Engineer: The target is a DUF86 domain-containing protein from an Actinomycetota bacterium, possibly one domain of a longer chain. The binder is a nanobody of 115 residues. Both are numbered sequentially along the chains shown.

Target: MIRSDEQRVADILEFADKLERYVLKGYDEFCSEFGTGLAVERLLELIGEATSHLSDEYKQSIPEIPWKEIAGMRTLLAHAYHRIDFAIVWTTATTSVPELARYIRAK

Starting design: EVQLVESGGGLVQTGDSLRLSCAASGSTFSTSHMAWFRQAPGKQRELVARVMYDGSTEYADFAKVRFTISRDTAKQTVYLQMSSLRPEDTAVYYCAVIRLFLFYWGQGTQVTVSS

This is the structural model for those sequences.
């Protein structure tokens, strides 16, 4: 069964809300607490996956959003031959995801 | 194409001050956030400070007291005023412009603090 754009958007917003709870503890906790870092990374991957299933029509309706980069977030977070850059992950979680949610809610 | 040019780095002594500048060119970023990151040899890159397009700021704990970030939107320039520098502040400092999930990086400027 194919999920609708509305269902995928609801997933993205739910993941964004969950992400907000994990980042409330601050950057030091994110860097030092194994479980927090994994949860944030996983939530970002889920947002990227949900984004990859959105229709082209939906994506074109909000052209300000860099949809290709969001969908590729799993590659950005992969650690095969790459270090996880905690500063980029943190900044994405605390700045970029809330901004994405704002664009989506305003539509 | 977006280009970011950092300046103001150098060799200084413990306790000195430095002001880093980063000018963005090639496009206007009035709705973008600007930030400073740093990376010491053998360490992960870390956020130093960021300034949102609405003017709000955030600092890493190590920077809250000693560093001040500011931006001049008309010049598309972000500054990092660093005071009471310590040897552990030795790093390459990178300027960044952030719009949603797009990160634009400068080449970095070296800051070396001798004891």

How does the starting design sit on the target?

Analyst: Mostly through CDR3, against target helices and the loops beside them. Every structure and binding outcome we discuss comes from a structure prediction model; none is measured.

In that model, binder F101 goes deepest, among target residues I70, M73, T92, S96, V97 and L100. Binder L100 lies against I65, P66, E99 and Y103, and its backbone hydrogen-bonds to S96. Binder L102 meets P66 and E69, F103 meets I88 and T91, and I98 meets T91. From CDR1, H33 hydrogen-bonds to E99. From CDR2, R50 hydrogen-bonds to T94 and T95, and M52 rests on T95. In the framework, F37 touches A87, W105 touches I88, and Q44's side chain hydrogen-bonds to the backbone of I84. One awkward spot is binder D61, which sits near target D28 with the same negative charge.

Engineer: That design is our first template. Take L100I in CDR3, where the leucine touches I65, P66, E99 and Y103. Estimate whether L100I improves, impairs or maintains binding.

Analyst: It likely impairs binding, by the prediction, so the template stays as it is. The model can't place the isoleucine with confidence. Both side chains are hydrophobic and equal in size, so the likelier problem is shape: isoleucine branches closer to the backbone, which may suit this site less well.

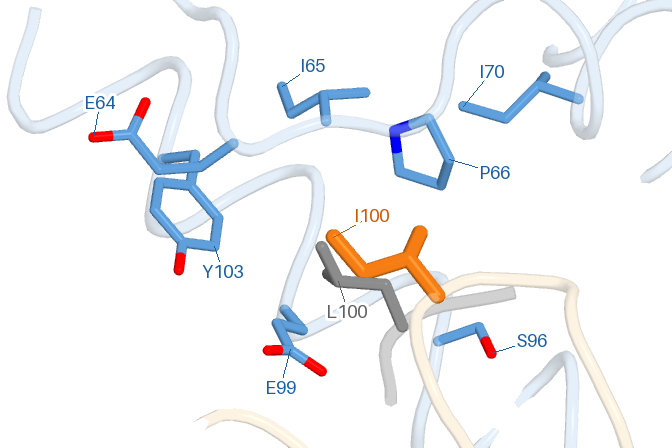
Close-up of L100I, old side chain gray, new one orange and target residues blue, including I65, P66, E99 and Y103. In every panel, a dashed line is a polar contact in that particular model; some don't hold up in repeat predictions, and the text doesn't count them.

Engineer: Next is F101Y, at the phenylalanine surrounded by I70, M73, T92, S96, V97 and L100 of the target. Is F101Y deleterious to binding of the target?

Analyst: No, it is predicted to be neutral, and the template doesn't change. The tyrosine still touches I70, M73, T92 and S96 but loses V97 and L100. It keeps the aromatic ring and adds only a hydroxyl, which probably explains why so little changes.

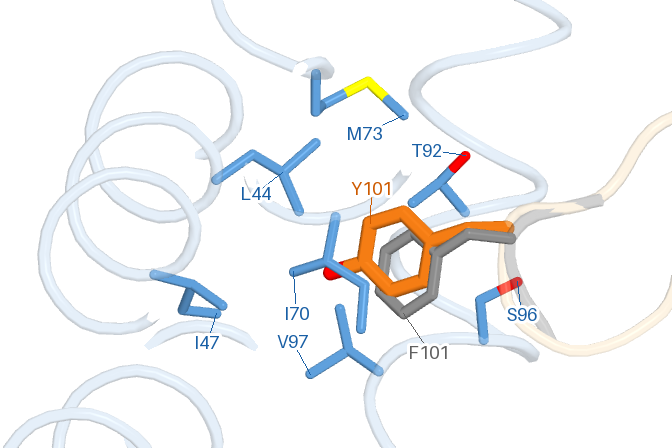
Close-up of F101Y with target residues I70, M73, T92, S96 and V97.

Engineer: Now a pair, T31A + M52D. T31 in CDR1 makes only slight contact with target E99, while M52 in CDR2 rests on T95. How would T31A + M52D change the binder's engagement with the target?

Analyst: It is predicted to strengthen engagement, and the double mutant becomes the template. A31 keeps the same slight contact with E99, and D52 only grazes T95. Nearby, R50 gives up its hydrogen bonds to T94 and T95 and lies against T95 instead, while binder E58 gains a hydrogen bond to W90. The two mutations came together, so neither can be credited alone, and the contacts don't settle the reason: some are lost and some gained.

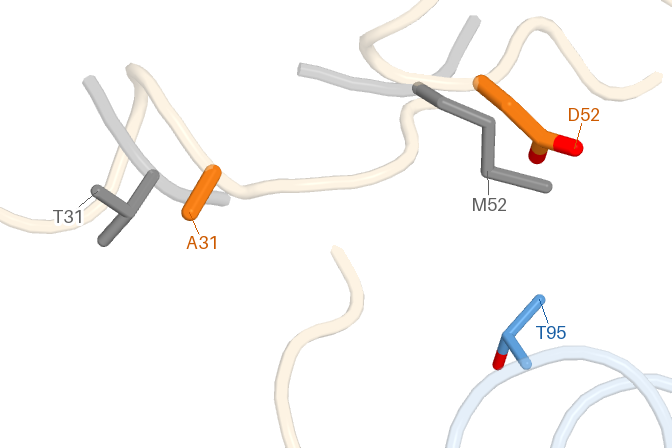
Close-up of T31A + M52D with target residue T95.

Engineer: On that template, L102D. The leucine is in CDR3, against P66 and E69. Is the L102D variant an improvement over the running best for binding the target?

Analyst: No, it's a large step backward in the prediction, and the template stands. The model finds no reliable placement for the aspartate. The plausible reason is charge: aspartate is negative, and so is its neighbor E69.

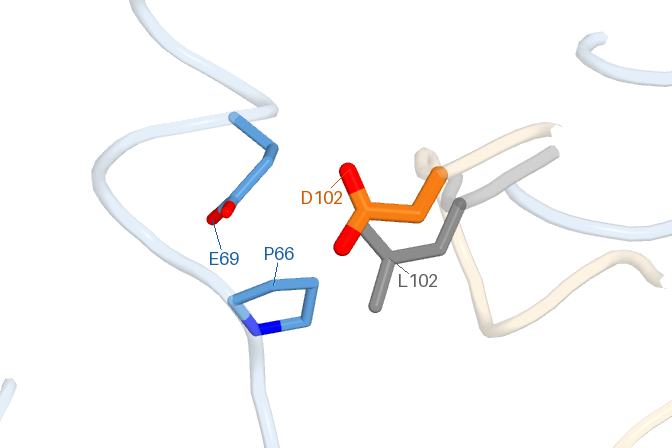
Close-up of L102D with target residues P66 and E69.

Engineer: Then F103S, also in CDR3. The phenylalanine sits against I88 and T91. Estimate whether F103S improves, impairs or maintains binding.

Analyst: It likely impairs binding, and the predicted loss is large, so the template is unchanged. Serine's position isn't resolved with any confidence. It is small and polar, so it probably can't replace the hydrophobic surface that phenylalanine offers I88.

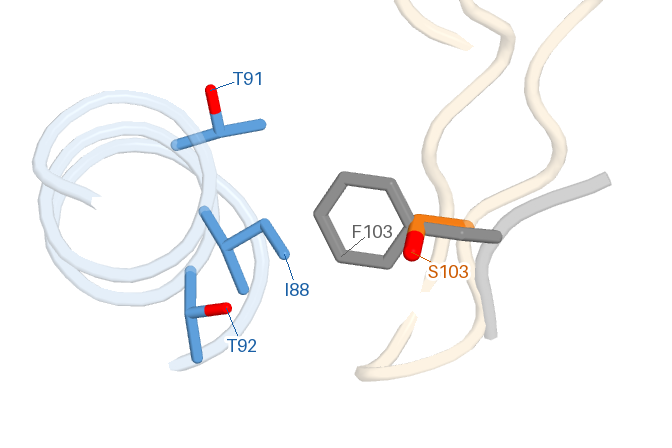
Close-up of F103S with target residues I88, T91 and T92.

Engineer: What about a hydrophobic replacement there, F103I? The template still has phenylalanine against I88 and T91. Is F103I deleterious to binding of the target?

Analyst: Yes, it is predicted to be deleterious, though less severely than serine. The template keeps its phenylalanine. Isoleucine makes only marginal contact with I88 and none with T91. It is hydrophobic but smaller than phenylalanine and has no ring, so it probably covers too little of this surface.

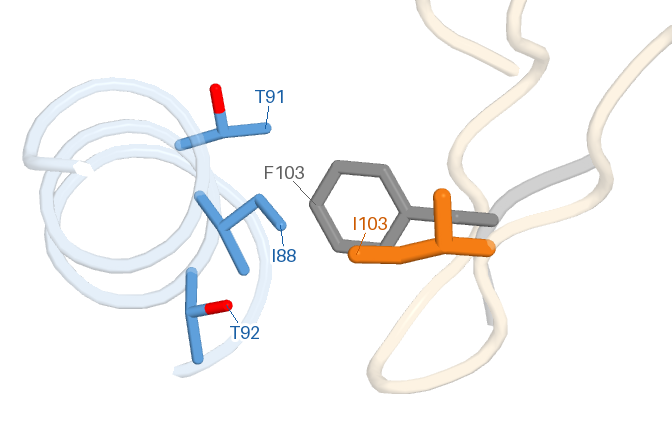
Close-up of F103I with target residues I88, T91 and T92.

Engineer: And F103L, from the same phenylalanine and the same two contacts? How would F103L change the binder's engagement with the target?

Analyst: It is expected to weaken engagement, so the template holds. Leucine keeps good contact with I88 but loses T91. R50 gains a hydrogen bond to T94, which evidently doesn't make up the difference. With serine, isoleucine and leucine all predicted to be worse, the site seems to want the size of an aromatic ring as well as a hydrophobic character.

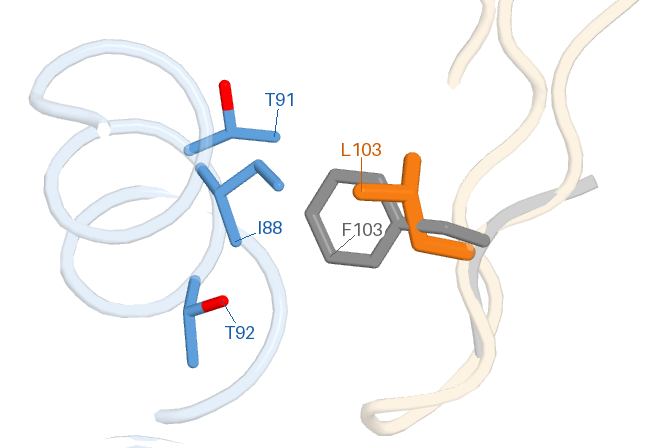
Close-up of F103L with target residues I88, T91 and T92.

Engineer: R99H next. R99 is in CDR3 but has no steady contact with the target. Is the R99H variant an improvement over the running best for binding the target?

Analyst: Yes, it is a predicted improvement, and R99H joins the template. The contacts don't explain it, because H99 has no steady target contact either. The mutation swaps a long, positively charged side chain for a smaller ring, but how that helps is left open.

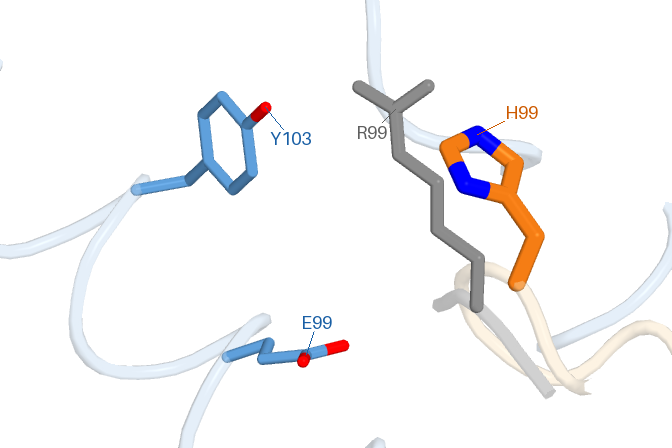
Close-up of R99H with target residues E99 and Y103.

Engineer: Back to position 101 with F101H. In this template the phenylalanine has the same six neighbors, and its backbone also hydrogen-bonds to S96. Estimate whether F101H improves, impairs or maintains binding.

Analyst: It likely impairs binding, with a large predicted loss, so the template stays. The model has no trustworthy pose for the histidine. Its ring is smaller and more polar than phenylalanine's, a likely mismatch for a site lined by I70, M73, V97 and L100.

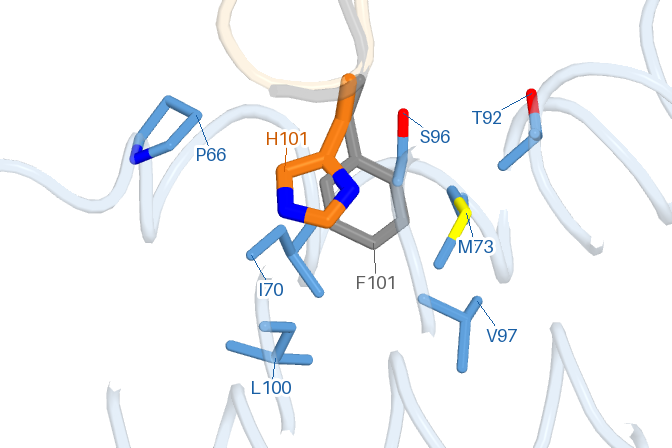
Close-up of F101H, the variant laid onto the earlier design's pose, with target residues I70, M73, T92, S96, V97 and L100.

Engineer: Then a larger, mostly hydrophobic ring, F101W, replacing the same phenylalanine with the same contacts. Is F101W deleterious to binding of the target?

Analyst: Yes, strongly deleterious by the prediction, and the template is unchanged. The tryptophan can't be placed confidently either. Size is the likely reason, since its double ring may be too bulky for the space phenylalanine fills.

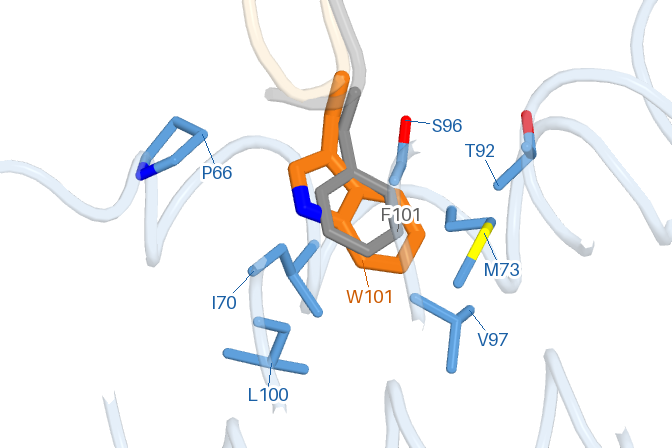
Close-up of F101W with target residues I70, M73, T92, S96, V97 and L100.

Engineer: L102K now. In the current template the leucine's remaining contact is with E69. How would L102K change the binder's engagement with the target?

Analyst: It is predicted to strengthen engagement, and L102K enters the template. The lysine stays against E69 and forms a salt bridge with it. That opposite charge is the likely reason, and it fits the poor result for aspartate here. Elsewhere, Q44 hydrogen-bonds to the backbone of I84, and L47 in the framework now touches Y27 and hydrogen-bonds to it through its own backbone.

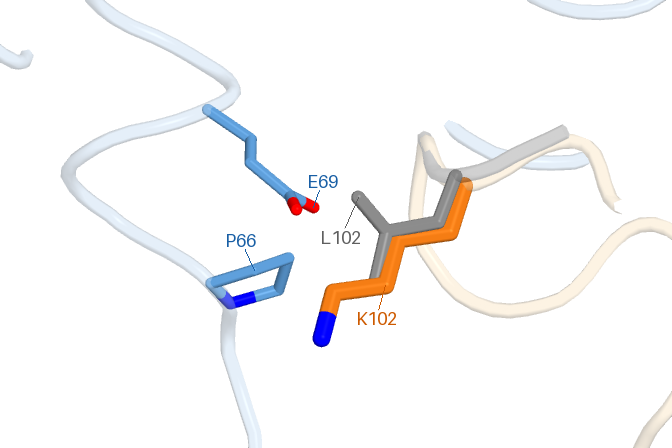
Close-up of L102K with target residues P66 and E69.

Engineer: Position 100 again, this time L100F. The leucine now lies against P66 and Y103 of the target. Is the L100F variant an improvement over the running best for binding the target?

Analyst: No, it's a large predicted step backward, so the leucine stays in the template. Yet the phenylalanine makes more contacts: E64, I65, P66, E99, L100 and Y103, plus backbone hydrogen bonds to S96 and E99. Binder Y53 also reaches R102. Meanwhile, L47 and A60 lose their contacts with Y27. The bulkier side chain may gain locally at the expense of the framework side, a reminder that more contacts don't guarantee a better prediction.

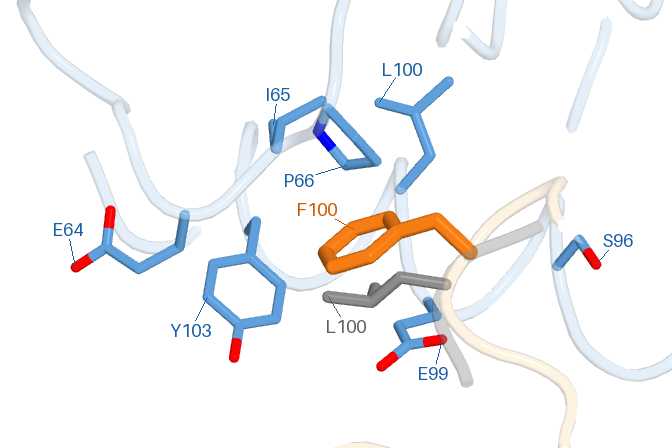
Close-up of L100F with target residues E64, I65, P66, S96, E99, L100 and Y103.

Engineer: In CDR2, E58L. The glutamate both touches W90 and hydrogen-bonds to it. Estimate whether E58L improves, impairs or maintains binding.

Analyst: It likely improves binding, according to the prediction, and E58L joins the template. Leucine stays against W90 without the hydrogen bond, and Y53 loses its hydrogen bond to R102. A hydrophobic side chain probably suits tryptophan's large aromatic surface better than a charged one, enough to outweigh those losses.

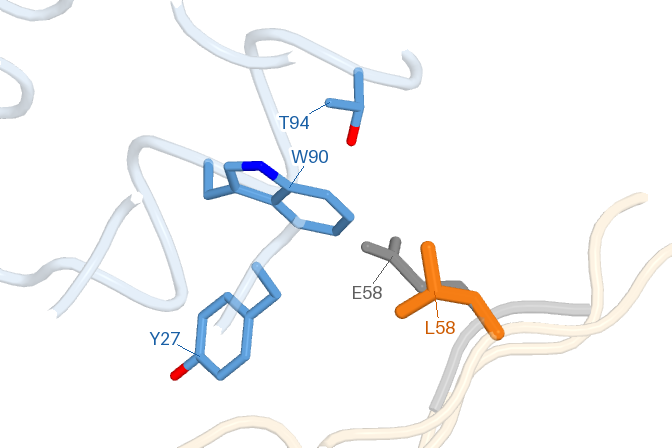
Close-up of E58L with target residues Y27, W90 and T94.

Engineer: Another pair, Y53S + F101R. Y53 in CDR2 has only slight contact with E99 and R102, while F101 keeps its six neighbors and its backbone hydrogen bond to S96. Is Y53S + F101R deleterious to binding of the target?

Analyst: Yes, strongly deleterious in the prediction, and the template remains. Neither new side chain gets a dependable position. Arginine's charge is a plausible problem in so hydrophobic a site, but the two mutations came together, so the share due to Y53S is unknown.

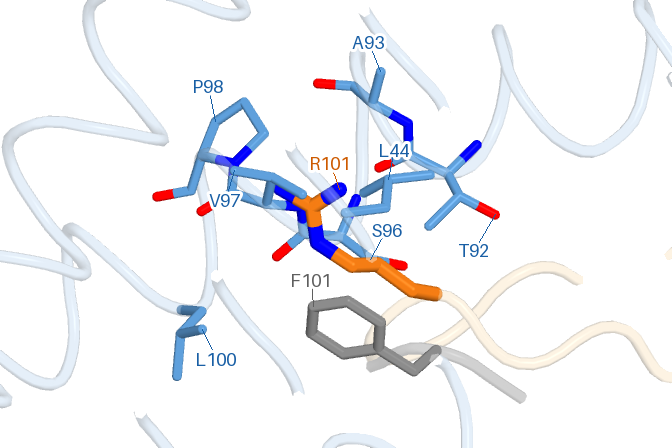
Close-up of F101R from the Y53S + F101R design, laid onto the earlier design's pose, with target residues T92, S96, V97 and L100.

Engineer: F101T, then, from the same phenylalanine and contacts. How would F101T change the binder's engagement with the target?

Analyst: It is predicted to weaken engagement greatly, so the template keeps F101. Threonine still touches I70, M73 and S96 but loses T92, V97, L100 and the backbone hydrogen bond to S96. Binder L100 gains contact with E99. Threonine is small and has no ring, so it probably leaves much of the site unfilled.

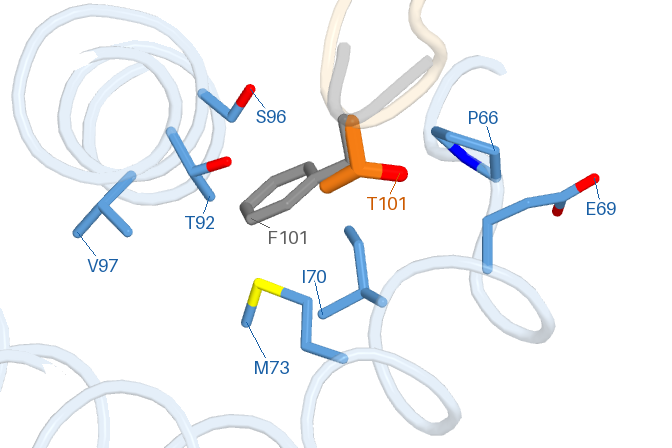
Close-up of F101T with target residues I70, M73, T92, S96 and V97.

Engineer: And I98S in CDR3, where the isoleucine touches T91? Is the I98S variant an improvement over the running best for binding the target?

Analyst: No, it's a predicted step backward, and the template is kept. Serine hydrogen-bonds to T95 instead of resting against T91. The framework contacts shift too: F37 reaches Y27, Q44 touches F86 and R45's backbone hydrogen-bonds to Y27, but Q44's bond to I84, R45's salt bridge with D85 and L47's backbone bond to Y27 all go. The new hydrogen bond probably doesn't repay the lost hydrophobic contact and the disturbed framework side.

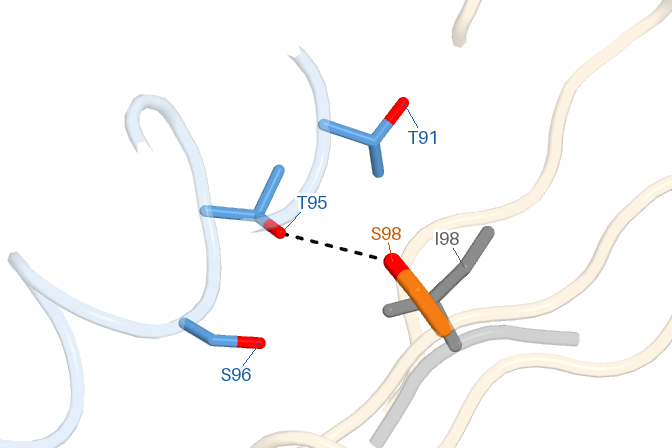
Close-up of I98S with target residues T91, T95 and S96.

Engineer: So which design is the overall best?

Analyst: The template as it now stands, the starting design with T31A, M52D, E58L, R99H and L102K. It is predicted to bind far better than the start, with a confidently modelled interface, though whether it binds in reality is unknown.

Final design: EVQLVESGGGLVQTGDSLRLSCAASGSTFSASHMAWFRQAPGKQRELVARVDYDGSTLYADFAKVRFTISRDTAKQTVYLQMSSLRPEDTAVYYCAVIHLFKFYWGQGTQVTVSS

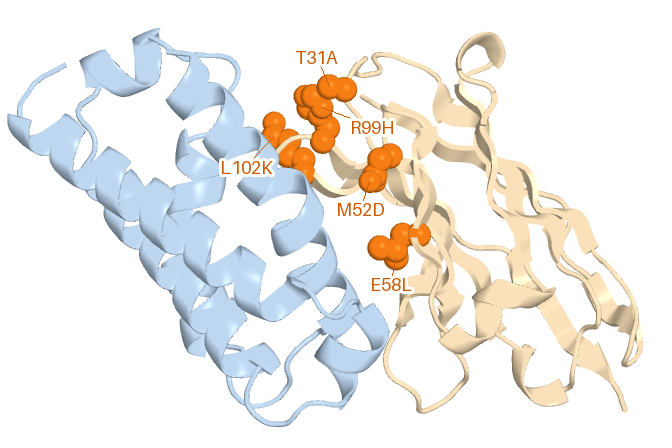
The whole final complex, target pale blue and binder pale orange, with the side chains that differ from the start as orange spheres.

Engineer: What does this target want from a binder?

Analyst: The predictions favor a CDR3 that fills the hydrophobic helix surface closely. Position 101 matters most. It calls for a single six-membered aromatic ring: phenylalanine, with tyrosine about equal in the one template where it was tried. Histidine, tryptophan and threonine all cost a great deal, as did arginine, though that came paired with Y53S.

Position 103 also favors phenylalanine, against I88 and T91; leucine and isoleucine fall short, and serine does worse. Position 100 favors leucine itself, since isoleucine is worse and phenylalanine much worse. Position 98 prefers isoleucine to serine.

Charge matters most clearly at position 102. Facing E69, lysine is favored over leucine, and aspartate is the one to avoid. At position 58, leucine against W90 is favored over glutamate.

Other lessons are less certain. T31A + M52D helps as a pair, with the credit unassigned, and R99H helps without a visible contact to explain it. In the framework, R45's salt bridge with D85 and L47's contacts with Y27 and W90 support the final model, but neither residue was mutated. Binder D61 still sits near D28, a like-charge pairing that remains untested.